# Editing a nanobody against a HEPN domain protein

The target was a HEPN domain-containing protein from Thermoproteaceae, and the binder was a nanobody (VHH) of 113 residues, numbered sequentially.

Target sequence: MHIKWLERHTRHFQQALAAFETGDEAAACYNAYVSIEALIKGALGFDPYGEVHNVKRLPALVREAFRGQPPRDVEKCAYCLERQAFSGDGATCIKCAELISEAIYQLLGRG

Starting nanobody: DVQLVESGGGLVQPGGSLRLSCAASESISYYDIMAWYRQGPGEQRELVAVIVPNGFKSYADSVKGRFTISRDNAKNMVYLLMSNLRPEDTAVYYCNRLNQEPWGQGTQVTVSS

Predicted structure:
């Protein structure tokens, strides 16, 4: 994975936590979504500087990272983040992002 | 809350090796992605290496194959093993959690014949 994707992932996760602490639920959920999108694009080997137009939604990206067989809780959290990206419950969005992040970290550590 | 102290820098000849150490004042969280950065004379600080909690590692192209990041969670330590050092590796090296502030004082590495 290119190092820039990990930088983007952690920056947006920090922004989600900061938004949640100030009560901005929409920003918390938006940043949680973008954080996980960055992590998964990195896991899939995307060029962080390329002009690739990605139209896939987060659940499809998660399925691709797990070769079509994501853990059920990871897949559920991907749908949760997608649905709540702009108007969701910040605590739920952060919990889902943490769960997906841990699963992706474990996937990366195997290789 | 976590204090990070860099050490192990020094003067070394081209082709030489150094191991940098980063001591954390308390346990590094399982979720912490740890990183080494460097800043050369008149340059912007650049990201050099990252390590995720379960040992996955990524490197900047300029150091790939020469530098190795590692972590010892039991000792709250992060390391950067630098080999085949070049004059352009001369910089102050900083350890931190990825994208976190503030920065410590760093440790100076000087590669000169």
């Amino acid at each position: 994975m290119h190092i820039k994707w990990l930088e983007r992932h952690t920056r947006h996760f920090q922004q989600a936590l900061a938004a949640f602490e100030t009560g901005d639920e929409a920003a918390a959920c938006y940043n949680a979504y973008v954080s996980i999108e960055a992590l998964i694009k990195g896991a899939l080997g995307f060029d962080p500087y390329g002009e690739v137009h990605n139209v896939k939604r987060l659940p499809a990206l998660v399925r691709e990272a797990f070769r079509g067989q994501p853990p059920r809780d990871v897949e559920k959290c991907a749908y949760c983040l997608e649905r709540q990206a702009f108007s969701g419950d910040g605590a739920t969005c952060i919990k889902c992002a943490e769960l997906i992040s841990e699963a992706i970290y474990q996937l990366l550590g195997r290789g | 809350d976590v204090q990070l102290v860099e050490s192990g820098g020094g003067l070394v000849q081209p082709g030489g090796s150094l191991r940098l150490s980063c001591a954390a004042s308390e346990s590094i969280s399982y979720y912490d992605i740890m990183a080494w950065y460097r800043q050369g004379p008149g340059e912007q600080r650049e990201l050099v290496a990252v390590i995720v909690p379960n040992g996955f590692k990524s490197y900047a192209d300029s150091v790939k194959g020469r530098f190795t990041i590692s972590r010892d969670n039991a000792k709250n330590m992060v390391y950067l093993l630098m080999s085949n050092l070049r004059p352009e590796d001369t910089a102050v090296y900083y350890c931190n959690r990825l994208n976190q502030e503030p920065w410590g004082q760093g440790t100076q590495v000087t590669v000169s014949s």

The site was mostly helical, combining the target's N-terminal residues (M1 to Q14) with its C-terminal stretch (E102 to L108). All structures and reported effects came from computational prediction, and none was measured. Each design was compared with its parent, the best design up to that point.

## 1. Y30R, V52F and P53H

With Y30R in CDR1 and V52F and P53H in CDR2, predicted binding stayed about level. R30 replaced packing on target E102 with a salt bridge, and H53 added a hydrogen bond to the same glutamate. F52 reached beyond target L6 to Y105 and L108. However, the pose shifted and binder V50 lost target I3 and L6, possibly offsetting the gains. The parent was retained.

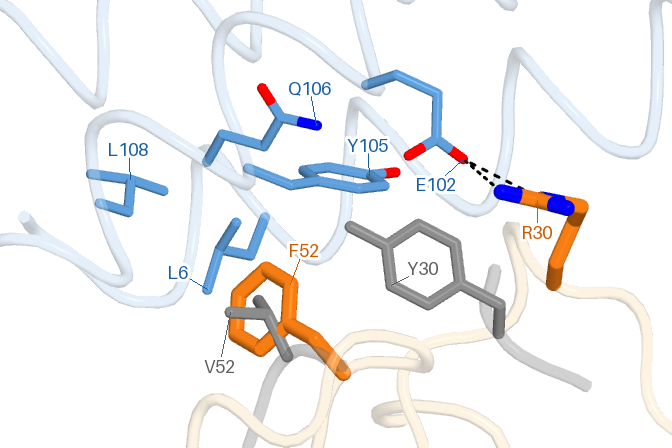
V52F and Y30R near target L6, E102, Y105 and L108, with old side chains gray, new ones orange and target residues blue. Dashes in these pictures mark polar contacts in a single prediction; the discussion ignores those that don't recur across predictions.

## 2. I33F

Versus the parent, I33F in CDR1 was predicted to bind worse. I33 had packed against target Y105, whereas the variant could not be placed reliably. The rigid phenyl ring may have been too bulky here, and the edit was dropped.

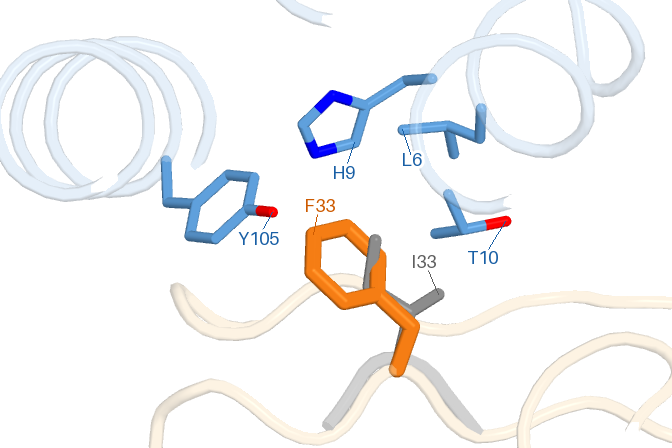
I33F, overlaid on the parent's pose, near target L6, H9, T10 and Y105.

## 3. Y31D, P53I and L98I

The predicted affinity conferred by Y31D, P53I and L98I, one in each CDR, trailed the parent's. Y31 had grazed target E102, P53 had rested on Y105, and L98 had packed on T10 while its backbone hydrogen-bonded to Q14. The variant's pose was uncertain and it was discarded. Aspartate near a glutamate might be repelled, but no edit was isolated.

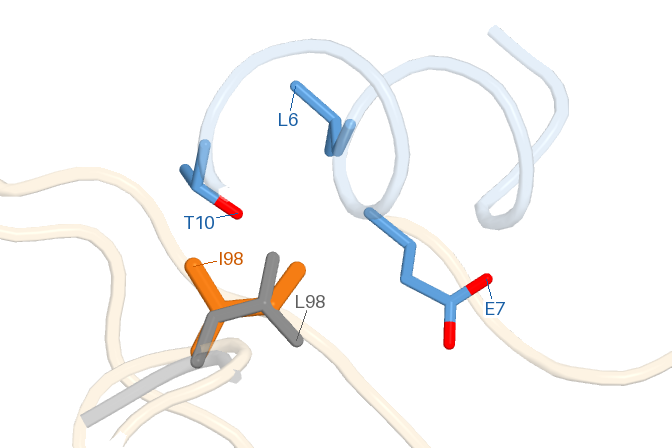
L98I near target L6, E7 and T10.

## 4. N54R

For N54R in CDR2, the prediction was enhanced binding. N54 had packed on target Y105 and hydrogen-bonded to its backbone. R54 gave up that bond but kept the packing, reached target Q106 and formed a salt bridge with E102. A long, positive side chain plausibly suited this acidic patch, although the bridge came and went in later models. This design became the parent.

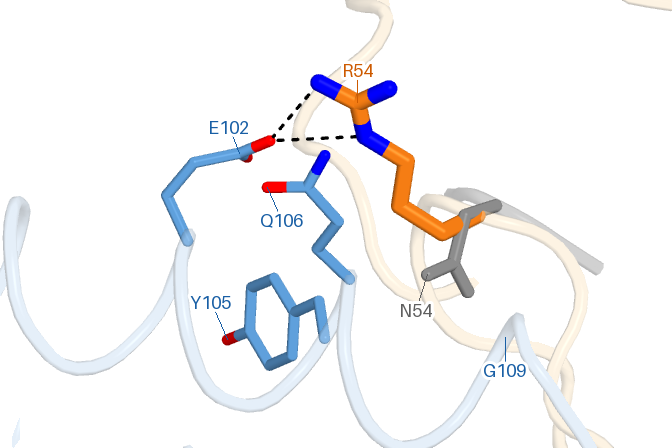
N54R near target E102, Y105 and Q106.

## 5. I33L, F56Y and S58W

Applied together, I33L in CDR1 and F56Y and S58W in CDR2 were predicted to be strongly beneficial. Residue 33 moved from target Y105 to L6, H9 and T10. Y56 kept phenylalanine's packing on target M1 and L108, adding L6 and a hydrogen bond to the M1 backbone. W58 kept serine's bond to that backbone, lost the one to target I3, and covered I3 and L6.

Elsewhere, binder Y30 and Y31 gained hydrogen bonds to target E102 and E98 respectively, while binder V50 and V52 left L6. Burying the hydrophobic patch under aromatics that can also hydrogen-bond probably helped, though credit could not be divided. All three edits were carried forward.

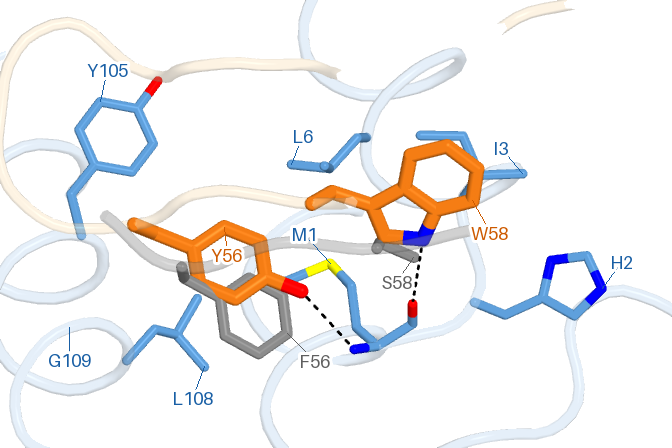
F56Y and S58W near target M1, I3, L6 and L108.

## 6. L33I and Y56W

When L33I and Y56W were introduced, computed binding fell sharply. The β-branched I33 held target L6 but lost H9 and T10. W56 packed much as tyrosine had, without the hydrogen bond to the target M1 backbone. Binder Y30 and D32 also lost their bonds to target E102 and Q14. Either edit could have been responsible, and neither was kept.

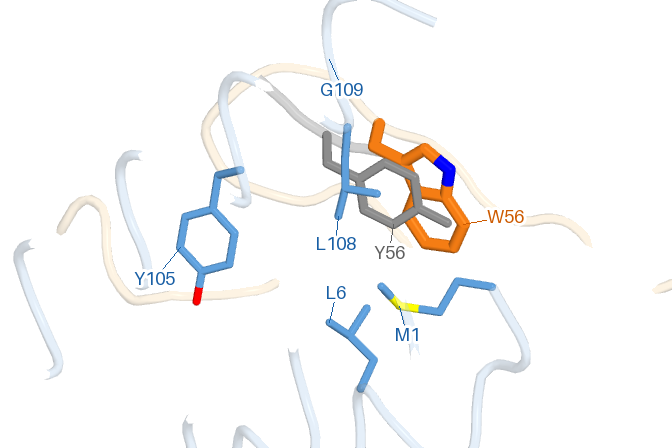
Y56W near target M1, L6 and L108.

## 7. Y31M

Relative to the parent, Y31M was expected to bind less well. Y31 had packed on target F13 and E98 and hydrogen-bonded to E98; M31 retained only the E98 packing. Binder W58 also lost its hold on target M1 and L6. Tyrosine's ring and hydroxyl seemed suited to this mixed aromatic and acidic surface, and Y31 stayed.

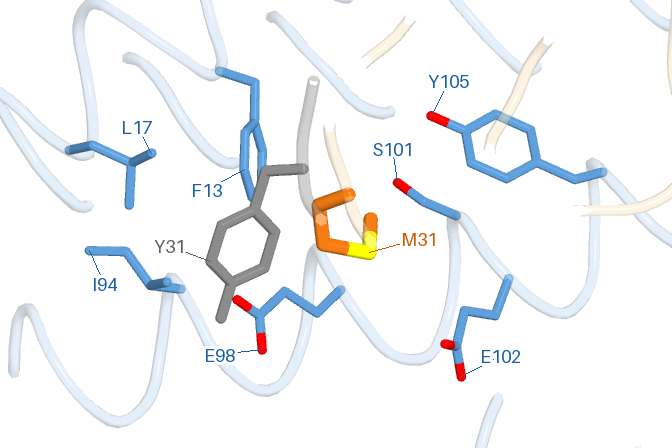
Y31M near target F13, L17 and E98.

## 8. L33F and G55S

With L33F and the CDR2 edit G55S, modelled affinity lay far below the parent's. F33 touched target H9 and T10 but lost L6. G55 had lightly brushed target Y105 and G109, and S55 made no lasting contact. Binder Y56 lost its bond to target M1. The result echoed I33F, although losing glycine's backbone freedom may also have mattered. Both edits were dropped.

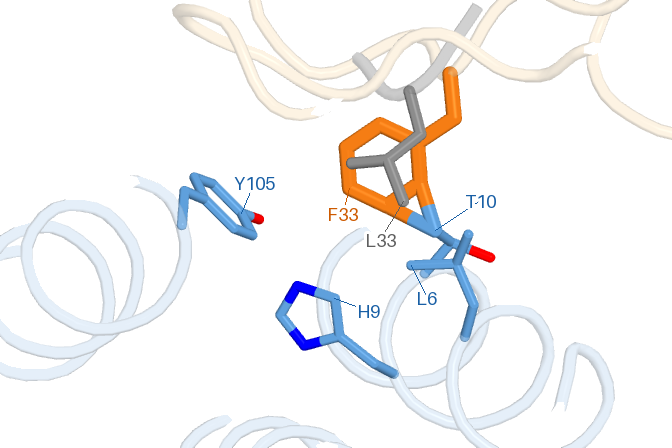
L33F near target L6, H9 and T10.

## 9. L98H

The prediction for L98H in CDR3 was greatly reduced binding. L98 had nestled against target L6, E7 and T10, whereas the variant had no dependable pose. A flat, polar imidazole was probably a poor substitute for leucine's nonpolar shape. L98 was retained.

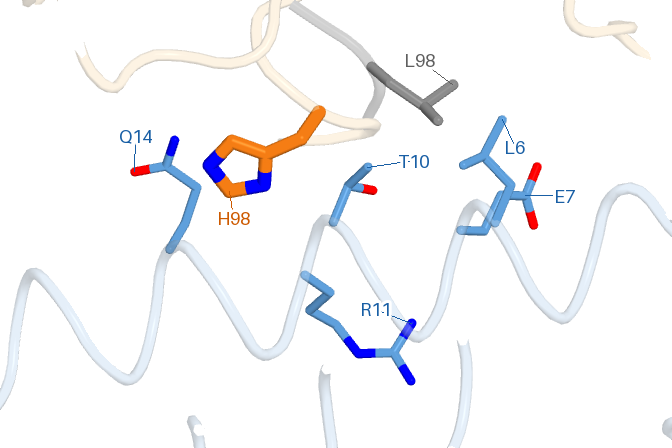
L98H near target L6, E7 and T10.

## 10. Y56V and L98I

In combination, Y56V and L98I were predicted to be highly detrimental, and the complex could not be modelled with confidence. Valine lacked the hydroxyl and reach with which Y56 had engaged target M1, L6 and L108. Isoleucine moved the branch point of the side chain facing target L6, E7 and T10. Their effects were not separable, and the parent stood.

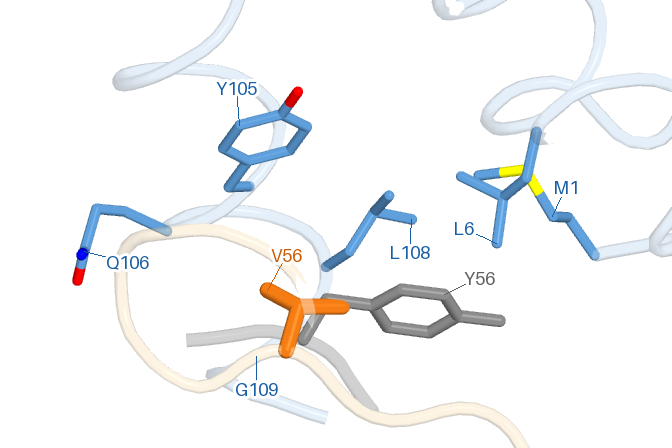
Y56V, overlaid on the parent's pose, near target M1, L6 and L108.

## 11. L33W and Q100Y

Once L33W and the CDR3 edit Q100Y were made, predicted binding dropped steeply. W33 kept target H9 and T10 and gained F13 and Y105, hydrogen-bonding to the latter, but lost L6. Q100 had skimmed target Q14, while Y100 found no stable partner. Binder D32 and Y56 lost their bonds to target Q14 and M1, suggesting that the indole displaced its neighbors. The design was set aside.

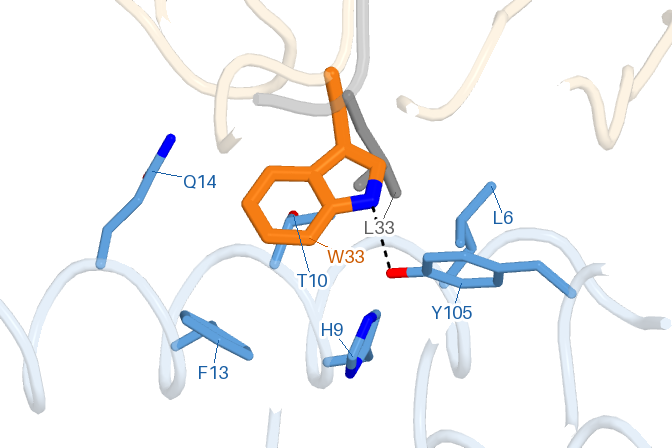
L33W near target L6, H9, T10, F13 and Y105.

## 12. R54K, Y56I and N99K

Against the parent, R54K, Y56I and the CDR3 edit N99K were computed to bind far worse. In the parent, R54 lay loosely by target E102, Y105 and Q106, Y56 covered M1, L6 and L108, and N99 packed on E7. No reliable pose remained to explain the decline. Removing the Y56 ring and hydroxyl was one plausible cause, and none of the edits was kept.

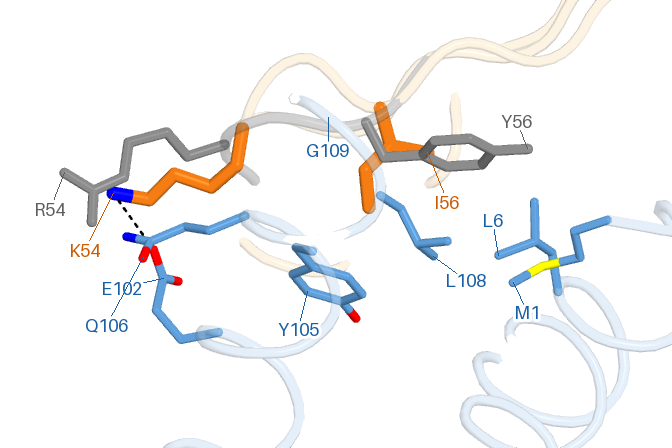
Y56I and R54K near target M1, L6, E102, Y105 and L108.

## 13. Y30R and Q100G

The expected affinity with Y30R and Q100G exceeded the parent's. Residue 30 exchanged a hydrogen bond to target E102 for packing and a salt bridge with E98. G100 gave up a marginal contact with target Q14, while neighboring binder N99 gained a bond to the target E7 backbone. Charge pairing or a more flexible CDR3 may have contributed; in design 1, R30 had paired with E102 amid other edits, without net gain. This design became the parent.

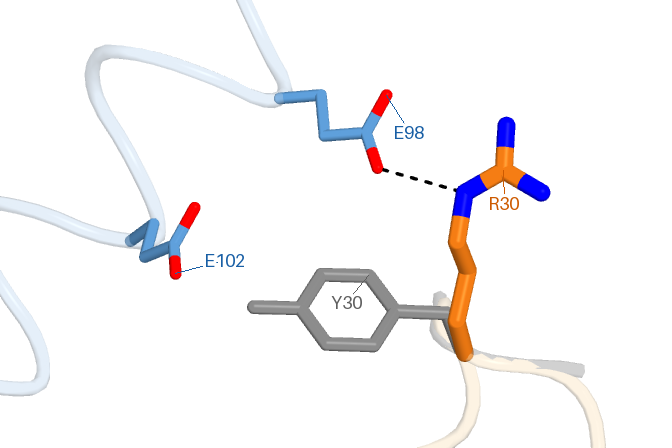
Y30R near target E98 and E102.

## 14. Y31M, W58V and R97Y

For Y31M, W58V and the CDR3 edit R97Y, the model indicated much weaker binding. Residue 31 left target F13, L17 and E98 for E102 and Y105. V58 still touched target I3 and L6 but lacked tryptophan's bond to the M1 backbone. Y97 lost arginine's slight contact with target Q14, and the salt bridge of binder R30 disappeared. Y31M had already been unfavorable alone, so the cost of the others was unclear. The parent was unchanged.

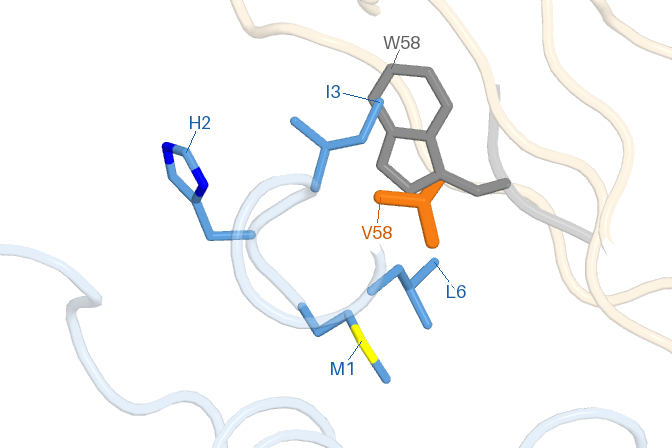
W58V near target M1, I3 and L6.

## 15. L33R and R97K

On this parent, L33R and R97K were predicted to be detrimental. R33 hydrogen-bonded to target H9 and Y105 and packed on H9 and T10, but gave up L6, as did binder Y56 and W58. K97 lost the glancing contact with target Q14. The new polar bonds apparently did not repay the disturbed hydrophobic packing, and the edits were dropped.

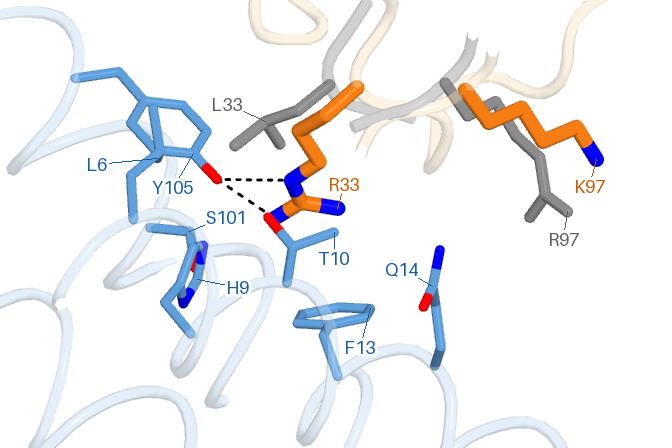
L33R and R97K near target L6, H9, T10, Q14 and Y105.

## 16. Y31W, V52H and P53F

When Y31W, V52H and P53F were applied, predicted binding went down substantially. W31 kept target F13 and hydrogen-bonded to E98, trading L17 for E102. H52 packed on target Y105 as valine had, but F53 lost proline's contact there. Binder R30 lost its salt bridge, and W58 lost target M1 and L6. Three larger rings may have unseated the loops, and the parent was retained.

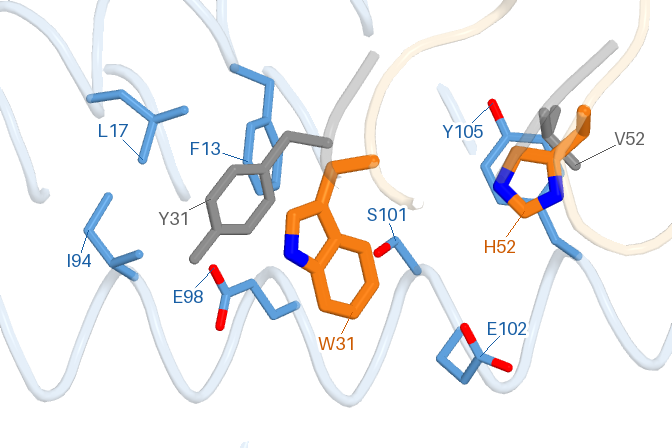
Y31W and V52H near target F13, L17, E98, E102 and Y105.

## The final design and what the target favored

Design 13 was best overall, carrying Y30R, I33L, N54R, F56Y, S58W and Q100G. Its interface was modelled confidently, and it was predicted to bind far better than the starting nanobody.

Final nanobody: DVQLVESGGGLVQPGGSLRLSCAASESISRYDLMAWYRQGPGEQRELVAVIVPRGYKWYADSVKGRFTISRDNAKNMVYLLMSNLRPEDTAVYYCNRLNGEPWGQGTQVTVSS

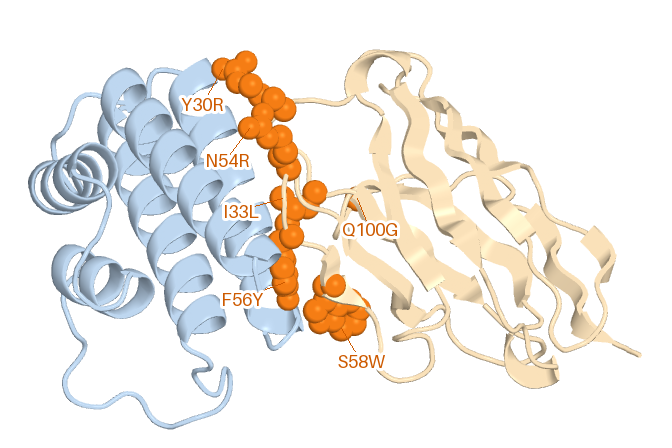
The final complex, with the target pale blue, the binder pale orange and side chains differing from the start as orange spheres.

The predictions favored close cover of the hydrophobic patch formed by target M1, I3, L6 and L108. Binder Y56 and W58 supplied aromatic surface and hydrogen bonds to the M1 backbone, while leucines at 33 and 98 packed on target L6 and framework L47 on I3.

Around that patch, they favored tyrosine at binder 31 against target F13, L17 and E98, and arginines at 30 and 54 near target E98 and E102. The compact V52 and P53 rested on target Y105, and binder D32 and N99 hydrogen-bonded to target Q14 and the E7 backbone.

They disfavored methionine at binder 31, histidine at 98 and phenylalanine at 33. Designs with tryptophan or arginine at 33, or β-branched residues at 56, 58 or 98, also fared worse, though always alongside other edits. Additional contacts were generally not worth losing the hold on target M1 and L6.